Q: The target is a DUF4325 domain-containing protein from unclassified Elusimicrobiota, possibly just one domain of it.

Target sequence: MTDNNDTAARISIREVCGDAPLTGTSGIKIHKLIVSHWAASKSVEVDFAKVRPSPTFLHEAIGRLIGQFPKAEIVAKLRLSGLSALDKKTLNGIVVNQYHALVNAEKLKNRPRIIPKLKE

Starting minibinder: DFFLVMMFSALDAVEKAAKKGGQNAEKIIDKFFKAFEKFFDKDDKDFLKELKKNLKKLAKSLLN

Co-folded model of the target and the binder:
């Protein structure tokens, strides 16, 4: 069982976070690790086995990627494993909400420019 | 894992429907899920049902 792609990195949530609560702070830590590996040209697998991530954790670790990277890049460079059925449902809602927020932000950019103070 | 591929393919379908401005996004979403139905396990059915529901809500929000 030999993978022929040695550029992949694996992040075990349980190993990285230990007994710490899987909340916003822990999520930011995982997010930074993902982005760091991508900057080093490594794809990433995040393993959720044997952990109970909060919705806030899932948002900060994974959901934030929606606004920062193209969807095609995320699909090419990220794999998630070990998610429970409940975690999949939770992450589904987060991803959809993040996409909705992104689209709404794009709509505001396309409106007539009435930005009296922000241009410096 | 097929989760991210399906999620983002579904979002692309909704985005294209919203950009065209004249198509029924619900029909596009139904067509998308019908095309992907054969690649899913029974264990993924609840996730897929919830995703479809969320995408239809999103589509309605994008169309007003």
């Amino acid at each position: 069982m030999t993978d022929n792609n040695d550029t992949a990195a694996r992040i075990s949530i349980r190993e990285v976070c230990g007994d710490a609560p899987l909340t916003g702070t822990s999520g930011i830590k995982i997010h930074k690790l993902i982005v760091s590996h991508w900057a080093a040209s490594k794809s990433v697998e995040v393993d959720f086995a044997k952990v109970r991530p909060s919705p806030t954790f899932l948002h900060e670790a994974i959901g934030r990627l929606i606004g920062q990277f193209p969807k095609a890049e995320i699909v090419a460079k990220l794999r998630l494993s070990g998610l429970s059925a409940l975690d999949k449902k939770t992450l589904n809602g987060i991803v959809v909400n993040q996409y909705h927020a992104l689209v709404n932000a794009e709509k505001l950019k396309n409106r007539p420019r009435i930005i009296p103070k922000l241009k410096e | 894992d097929f989760f991210l591929v399906m999620m983002f393919s579904a979002l692309d379908a909704v985005e294209k429907a919203a950009k065209k401005g004249g198509q029924n996004a619900e029909k596009i979403i139904d067509k998308f899920f019908k095309a992907f139905e054969k690649f899913f396990d029974k264990d993924d059915k609840d996730f897929l049902k919830e995703l479809k529901k969320n995408l239809k809500k999103l589509a309605k929000s994008l169309l007003n």

A: Every structure and binding outcome here is predicted by computation, and none is measured in an experiment.

Q: What does p.Phe8Asp, in the binder's first helix, do?

A: It ranks worse than the starting design, which remains the current lead. Phe8 rests against the target's Ile66, Lys71, Ile74 and Val75, whereas the Asp8 variant yields no reliable bound structure. A short, charged side chain probably cannot replace a ring on this largely hydrophobic patch.

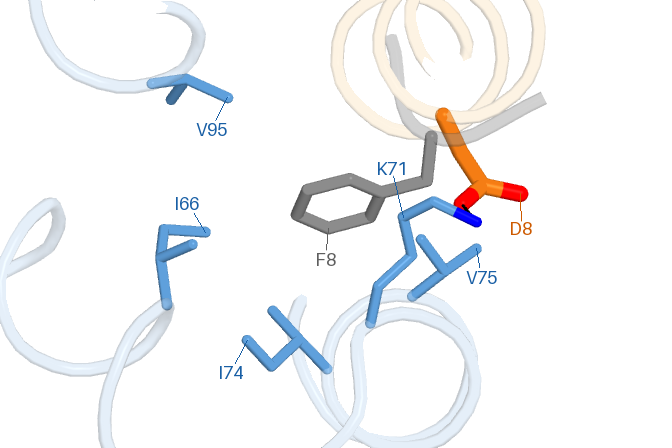
The p.Phe8Asp change near target Ile66, Lys71, Ile74 and Val75, with the old side chain gray, the new one orange and target residues blue. Only one of the repeated predictions is pictured each time, with dashes for its possible hydrogen bonds; only those that persist from model to model count as bonds in the text.

Q: What about p.Phe47Leu, in the third helix?

A: Predicted affinity holds level, and the change is dropped. Phe47 lies against target Lys88 and Asn92, and Leu47 against Lys88 and Lys89. The binder's Phe3 loses target Leu80, and its Asp44 loses a salt bridge to Lys88. An aromatic ring seems dispensable at 47.

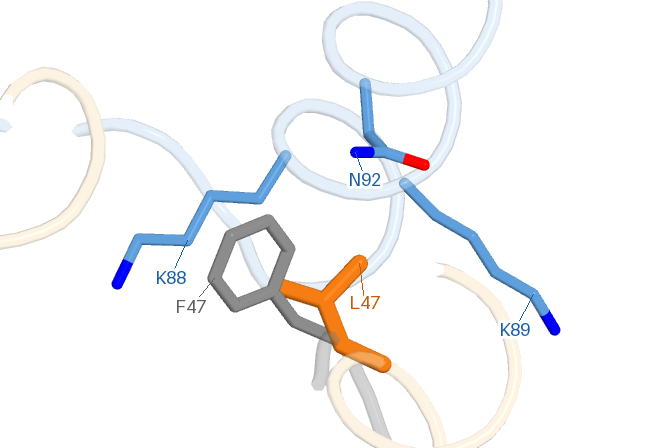
The p.Phe47Leu change beside target Lys88, Lys89 and Asn92.

Q: How do p.Leu55Phe and p.Ser61Tyr fare together in that helix?

A: The ranking is essentially unchanged, so neither stays. Phe55 meets target Val96, which leucine only grazes. Tyr61 keeps contact with His100 but trades serine's hydrogen bond there for one to Asn104. Losses elsewhere, including the bridge from binder Asp44 to Lys88, may offset the added contact.

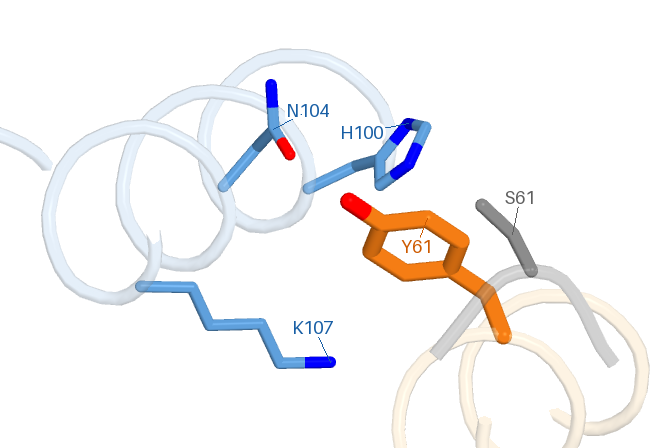
The p.Ser61Tyr change near target His100, Asn104 and Lys107.

Q: And a round with p.Leu4Val and p.Glu15Gln in the first helix, plus p.Leu62Asp in the third?

A: That is a predicted loss, and all are discarded. In the current lead, Leu4 touches target Leu78 and Leu80, Glu15 engages Lys71 and Tyr99, and Leu62 covers Val103. The variant cannot be placed with confidence. Shorter reach, a lost salt bridge or a charge beside valine could each contribute.

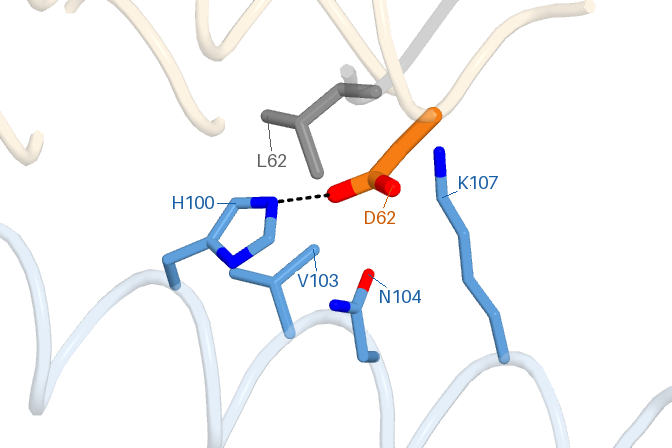
The p.Leu62Asp change near target His100, Val103, Asn104 and Lys107.

Q: What follows from p.Asp1Ser at the N-terminus, with p.Phe47Met and p.Glu50Asn in the third helix?

A: The design ranks better and becomes the current lead. Flexible Met47 spans target Lys88, Lys89 and Asn92, adding Lys89 to phenylalanine's partners. Asn50 retains glutamate's contact with Lys89, and Ser1, like aspartate, only skims the target. Methionine may fit more closely, but its share cannot be separated.

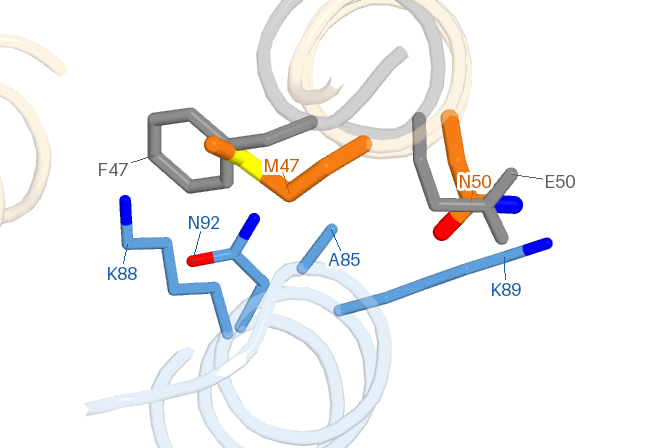
The p.Phe47Met and p.Glu50Asn changes near target Lys88, Lys89 and Asn92.

Q: What happens with p.Met7Leu, p.Leu11Tyr and p.Asp12Trp, all in the first helix?

A: Predicted affinity falls sharply, so none is kept. Beforehand, Met7 contacts target Asn92 and Val95, Leu11 sits against Lys71 and Tyr99, and Asp12 forms a salt bridge with Lys71. Afterwards no dependable complex emerges. The new rings may crowd the interface, and tryptophan cannot supply aspartate's charge.

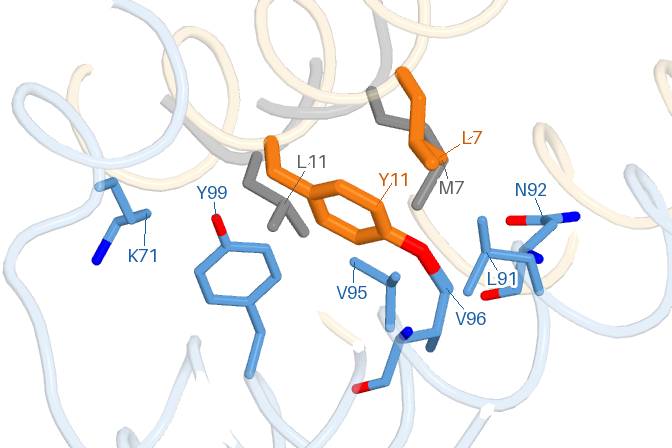
The p.Leu11Tyr and p.Met7Leu changes near target Lys71, Asn92, Val95 and Tyr99.

Q: And p.Phe3Tyr alone, near the start of that helix?

A: It brings a large predicted gain and is carried forward. Phe3 nestles among target Leu83, Lys88, Leu91 and Asn92. Tyrosine stays against Lys88 and Leu91 while adding hydrogen bonds to Asn92 and to the backbone of Lys88 and Asn92. Binder Asn50 also bonds to Asn92. The site appears to suit a hydrophobic ring with a polar tip.

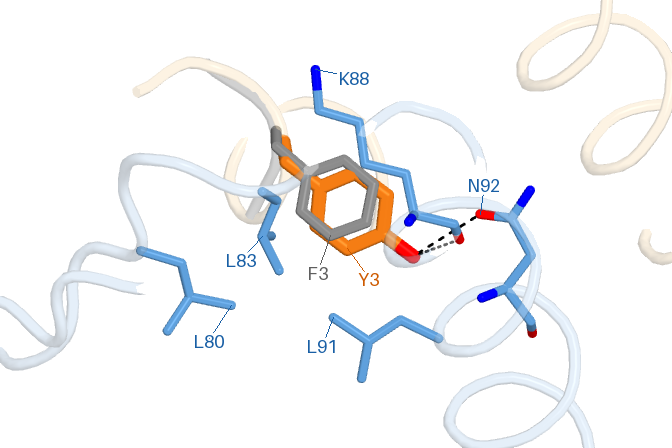
The p.Phe3Tyr change among target Leu80, Leu83, Lys88, Leu91 and Asn92.

Q: Does p.Lys20Glu, further along the first helix, matter?

A: Predicted affinity stays put, and Lys20 remains. Neither side chain keeps up any contact with the target, which probably explains why reversing the charge has so little effect.

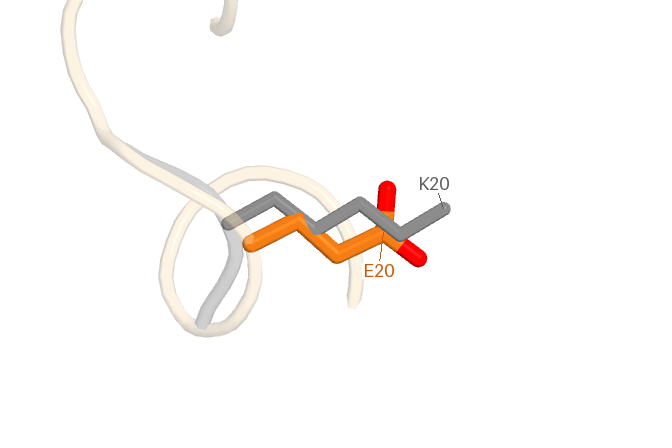
The p.Lys20Glu change, with no target residue close enough to draw.

Q: How about p.Leu51Phe with p.Asn54Gly, in the third helix?

A: The pair ranks worse and is set aside. Phe51 adds target Val96 to leucine's contact with Asn92, but Gly54 nearly gives up asparagine's contact with Val96. Binder Met47 and Asn50 also lose hydrogen bonds to Asn92. Glycine tends to destabilize helices, which may contribute.

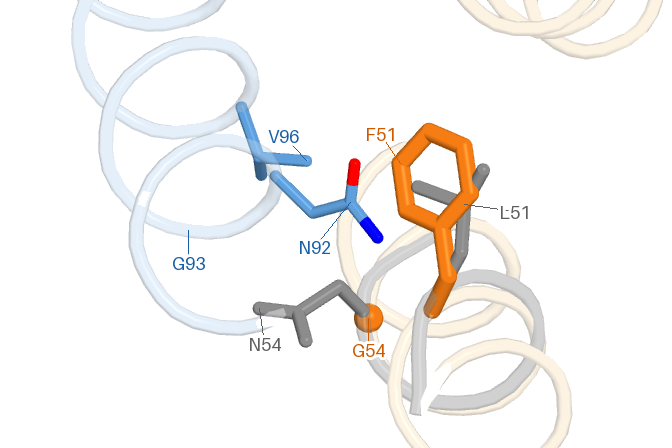
The p.Leu51Phe and p.Asn54Gly changes near target Asn92, Gly93 and Val96.

Q: What comes of p.Tyr3Phe with p.Met7Leu, in the first helix?

A: Predicted affinity falls, and the current lead stands. Phe3 occupies the same site without tyrosine's hydrogen bonds to target Lys88 and Asn92. Leu7 keeps Val95 but loses Asn92, and binder Met47 and Asn50 stop bonding to Asn92. The missing hydroxyl is the likelier cause, since adding it alone gives a large predicted gain.

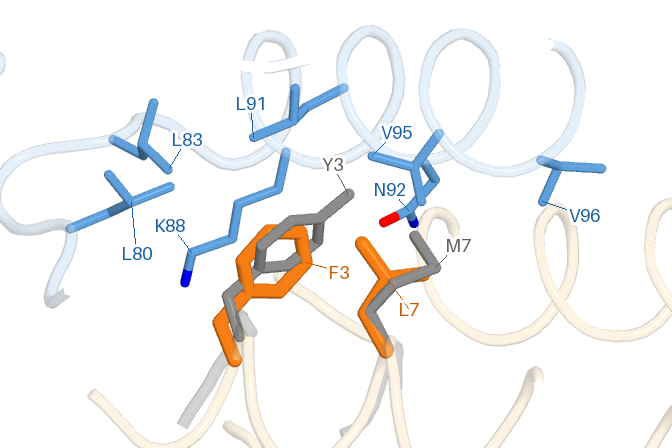
The p.Tyr3Phe and p.Met7Leu changes near target Lys88, Leu91, Asn92 and Val95.

Q: And p.Asp44Thr with p.Asp46Met, early in the third helix?

A: The predicted loss is large, so both aspartates stay. Asp44 forms a salt bridge with target Lys88, and Asp46 with Lys89. Thr44 makes no lasting contact, and Met46 only brushes Lys89. These lysines seem to favor acidic partners, though earlier rounds lose the Asp44 bridge without a drop in rank.

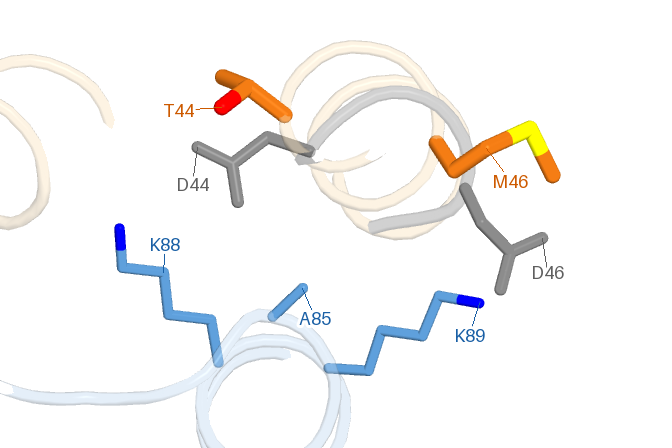
The p.Asp44Thr and p.Asp46Met changes near target Ala85, Lys88 and Lys89.

Q: Where do p.Met7Leu and p.Phe8Met in the first helix, with p.Asp43Glu in the third, leave the design?

A: It ranks better and takes over as the current lead. Leu7 holds target Val95 but releases Asn92. Met8 keeps phenylalanine's contacts with Ile66, Lys71 and Val75 but not Ile74, and Glu43, like aspartate, hardly reaches Ala85. Binder Tyr3 gains Leu83, yet some hydrogen bonds to Asn92 disappear. These contacts do not explain the improvement.

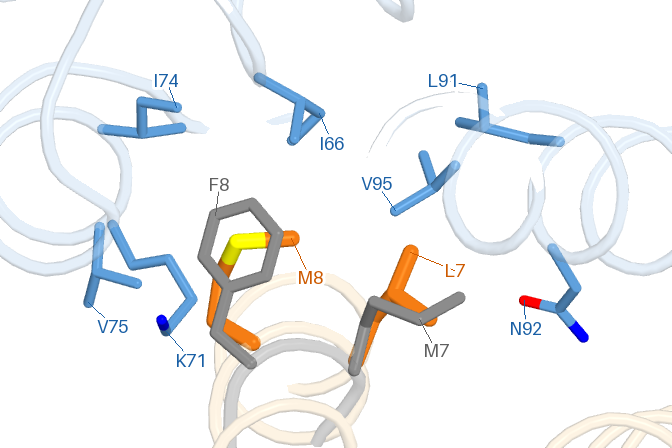
The p.Phe8Met and p.Met7Leu changes near target Ile66, Lys71, Val75 and Val95.

Q: What about p.Ser1Arg at the N-terminus, with p.Tyr3Asp and p.Met8Tyr in the first helix?

A: This ranks far worse and goes no further. Ser1 is marginal in the current lead, but Tyr3 fills the site around target Leu91 and Asn92, and Met8 covers Ile66 and Val75. The variant has no trustworthy binding arrangement. Aspartate removes the ring at 3, and tyrosine brings a hydroxyl to the greasy patch at 8, either of which could be costly.

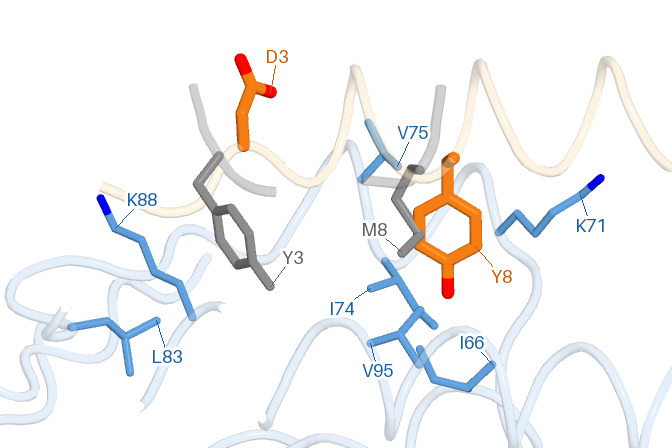
The p.Met8Tyr and p.Tyr3Asp changes near target Ile66, Val75, Leu83 and Lys88.

Q: How does p.Glu15Gln in the first helix fare with p.Asp46Trp and p.Leu62Trp in the third?

A: Predicted affinity falls, and none is adopted. Gln15 still hydrogen-bonds to target Tyr99 but loses the salt bridge to Lys71. Trp46 exchanges its bridge to Lys89 for packing against Ala85, Leu86 and Lys89, while Trp62 adds Tyr99 to leucine's contacts. The extra surface apparently fails to repay the lost charge pairs.

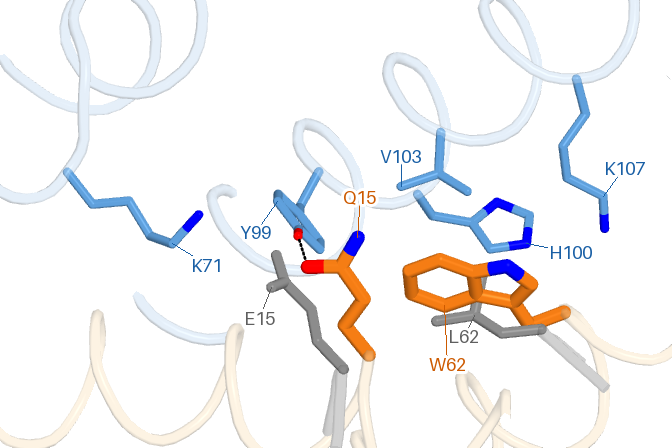
The p.Leu62Trp and p.Glu15Gln changes near target Lys71, Tyr99, Val103 and Lys107.

Q: And p.Leu4Ile in the first helix, with p.Asn54Glu in the third?

A: Predicted affinity rises, making this the current lead. Ile4 keeps target Leu78 and Leu80 and adds Ile74, which binder Met8 also regains. Asn54 has no consistent contact by now, and Glu54 just skirts Asn92, Gly93 and Val96. Snugger hydrophobic packing is plausible, though glutamate's greater helix propensity could also help.

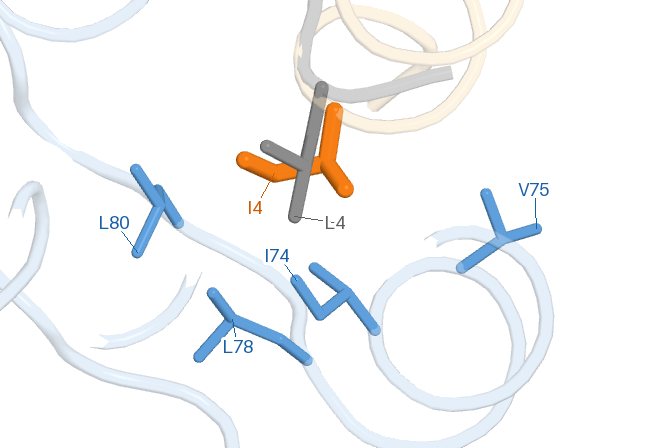
The p.Leu4Ile change beside target Ile74, Val75, Leu78 and Leu80.

Q: What does p.Ser61Asp do, late in the third helix?

A: It makes no appreciable difference to the ranking, so serine stays. Asp61 touches target His100 without serine's hydrogen bond. As with the earlier tyrosine, that bond looks expendable.

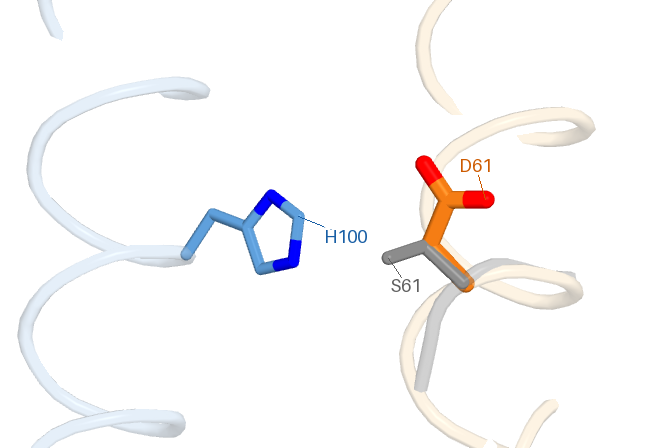
The p.Ser61Asp change beside target His100.

Q: And p.Leu51Phe on its own, midway along that helix?

A: There is neither a predicted gain nor a loss, and leucine is retained. Phe51 again adds target Val96 to Asn92, and binder Leu11 picks up Val95. This points to Gly54 as the cause of the earlier pair's loss, although the surrounding design now differs.

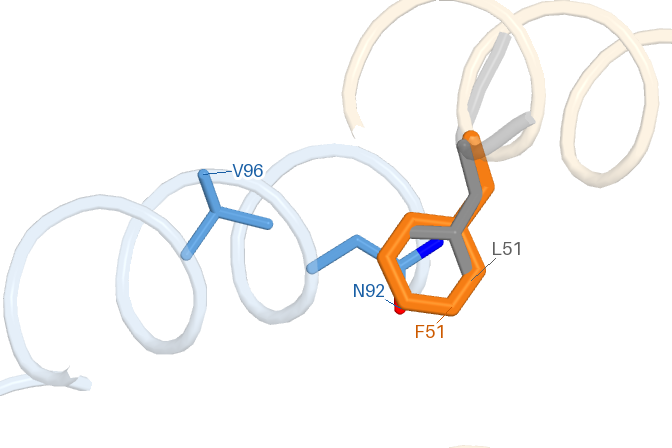
The p.Leu51Phe change beside target Asn92 and Val96.

Q: What about its neighbor, with p.Asn50Asp?

A: The design ranks about level, and Asn50 stays. Aspartate turns a simple contact with target Lys89 into a salt bridge. Binder Asp46 already pairs with that lysine, so another acid may add little.

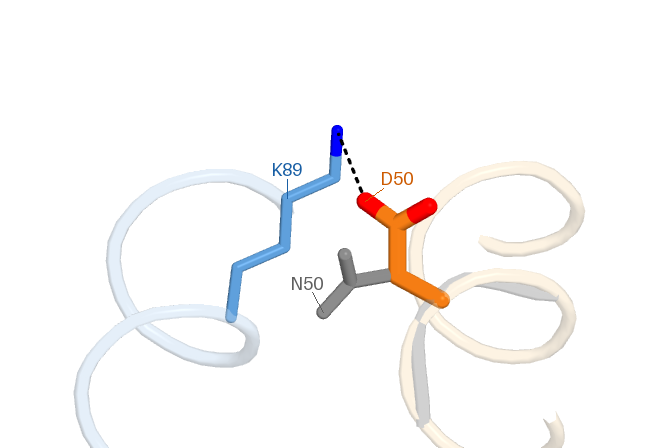
The p.Asn50Asp change beside target Lys89.

Q: How does p.Leu11Phe, in the middle of the first helix, turn out?

A: It ranks worse, so Leu11 remains. The ring keeps target Lys71 and Tyr99 and adds Val95 and Val96. Binder Met47 gains contact with Asn92, but Asp46 loses its bridge to Lys89. The bulk may shift the binder's seating, which would also fit the loss in the round containing Tyr11.

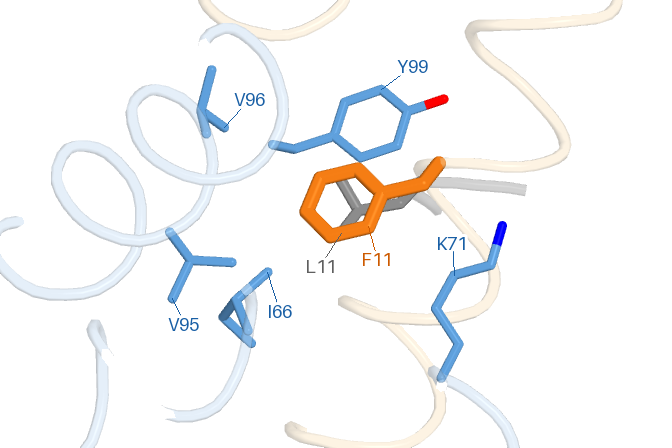
The p.Leu11Phe change among target Lys71, Val95, Val96 and Tyr99.

Q: Which design comes out best overall?

A: The one from the p.Leu4Ile and p.Asn54Glu round, which ranks far better than the start and has a confidently predicted interface. It also carries p.Asp1Ser, p.Phe3Tyr, p.Met7Leu, p.Phe8Met, p.Asp43Glu, p.Phe47Met and p.Glu50Asn.

Final sequence: SFYIVMLMSALDAVEKAAKKGGQNAEKIIDKFFKAFEKFFDKEDKDMLKNLKKELKKLAKSLLN

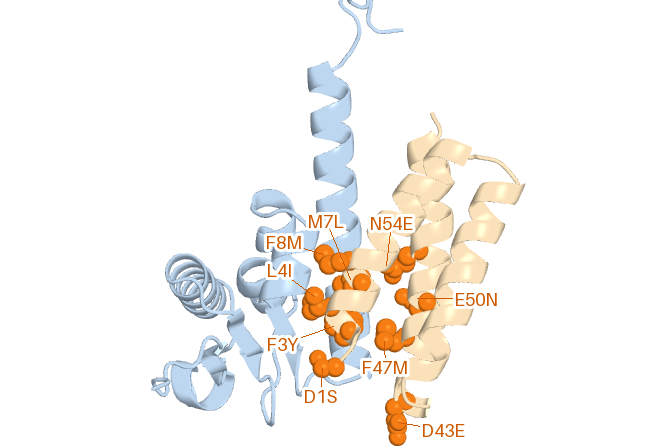
The whole final complex, with the target pale blue, the binder pale orange and side chains that differ from the start as orange spheres.

Q: What does this target want from a binder?

A: The predictions most clearly favor tyrosine at binder position 3, lying against target Leu91 and hydrogen-bonding to Asn92 and the Lys88 backbone. They favor hydrophobic side chains along the same helix: isoleucine at 4 for Ile74, Leu78 and Leu80, leucine at 7 for Val95, methionine at 8 for Ile66 and Val75, and leucine at 11 for Lys71 and Tyr99. In the third helix, binder Met47, Leu51, Leu58 and Leu62 cover the target from Lys88 to Val103.

Acids appear preferred at 12 and 15 for target Lys71, and at 44 and 46 for Lys88 and Lys89, though that evidence comes from combined changes. Binder positions 20, 50, 51 and 61 tolerate the single changes tried. The predictions argue against aspartate at 8, a ring at 11 and stripping away the salt bridges, and more tentatively against glycine at 54.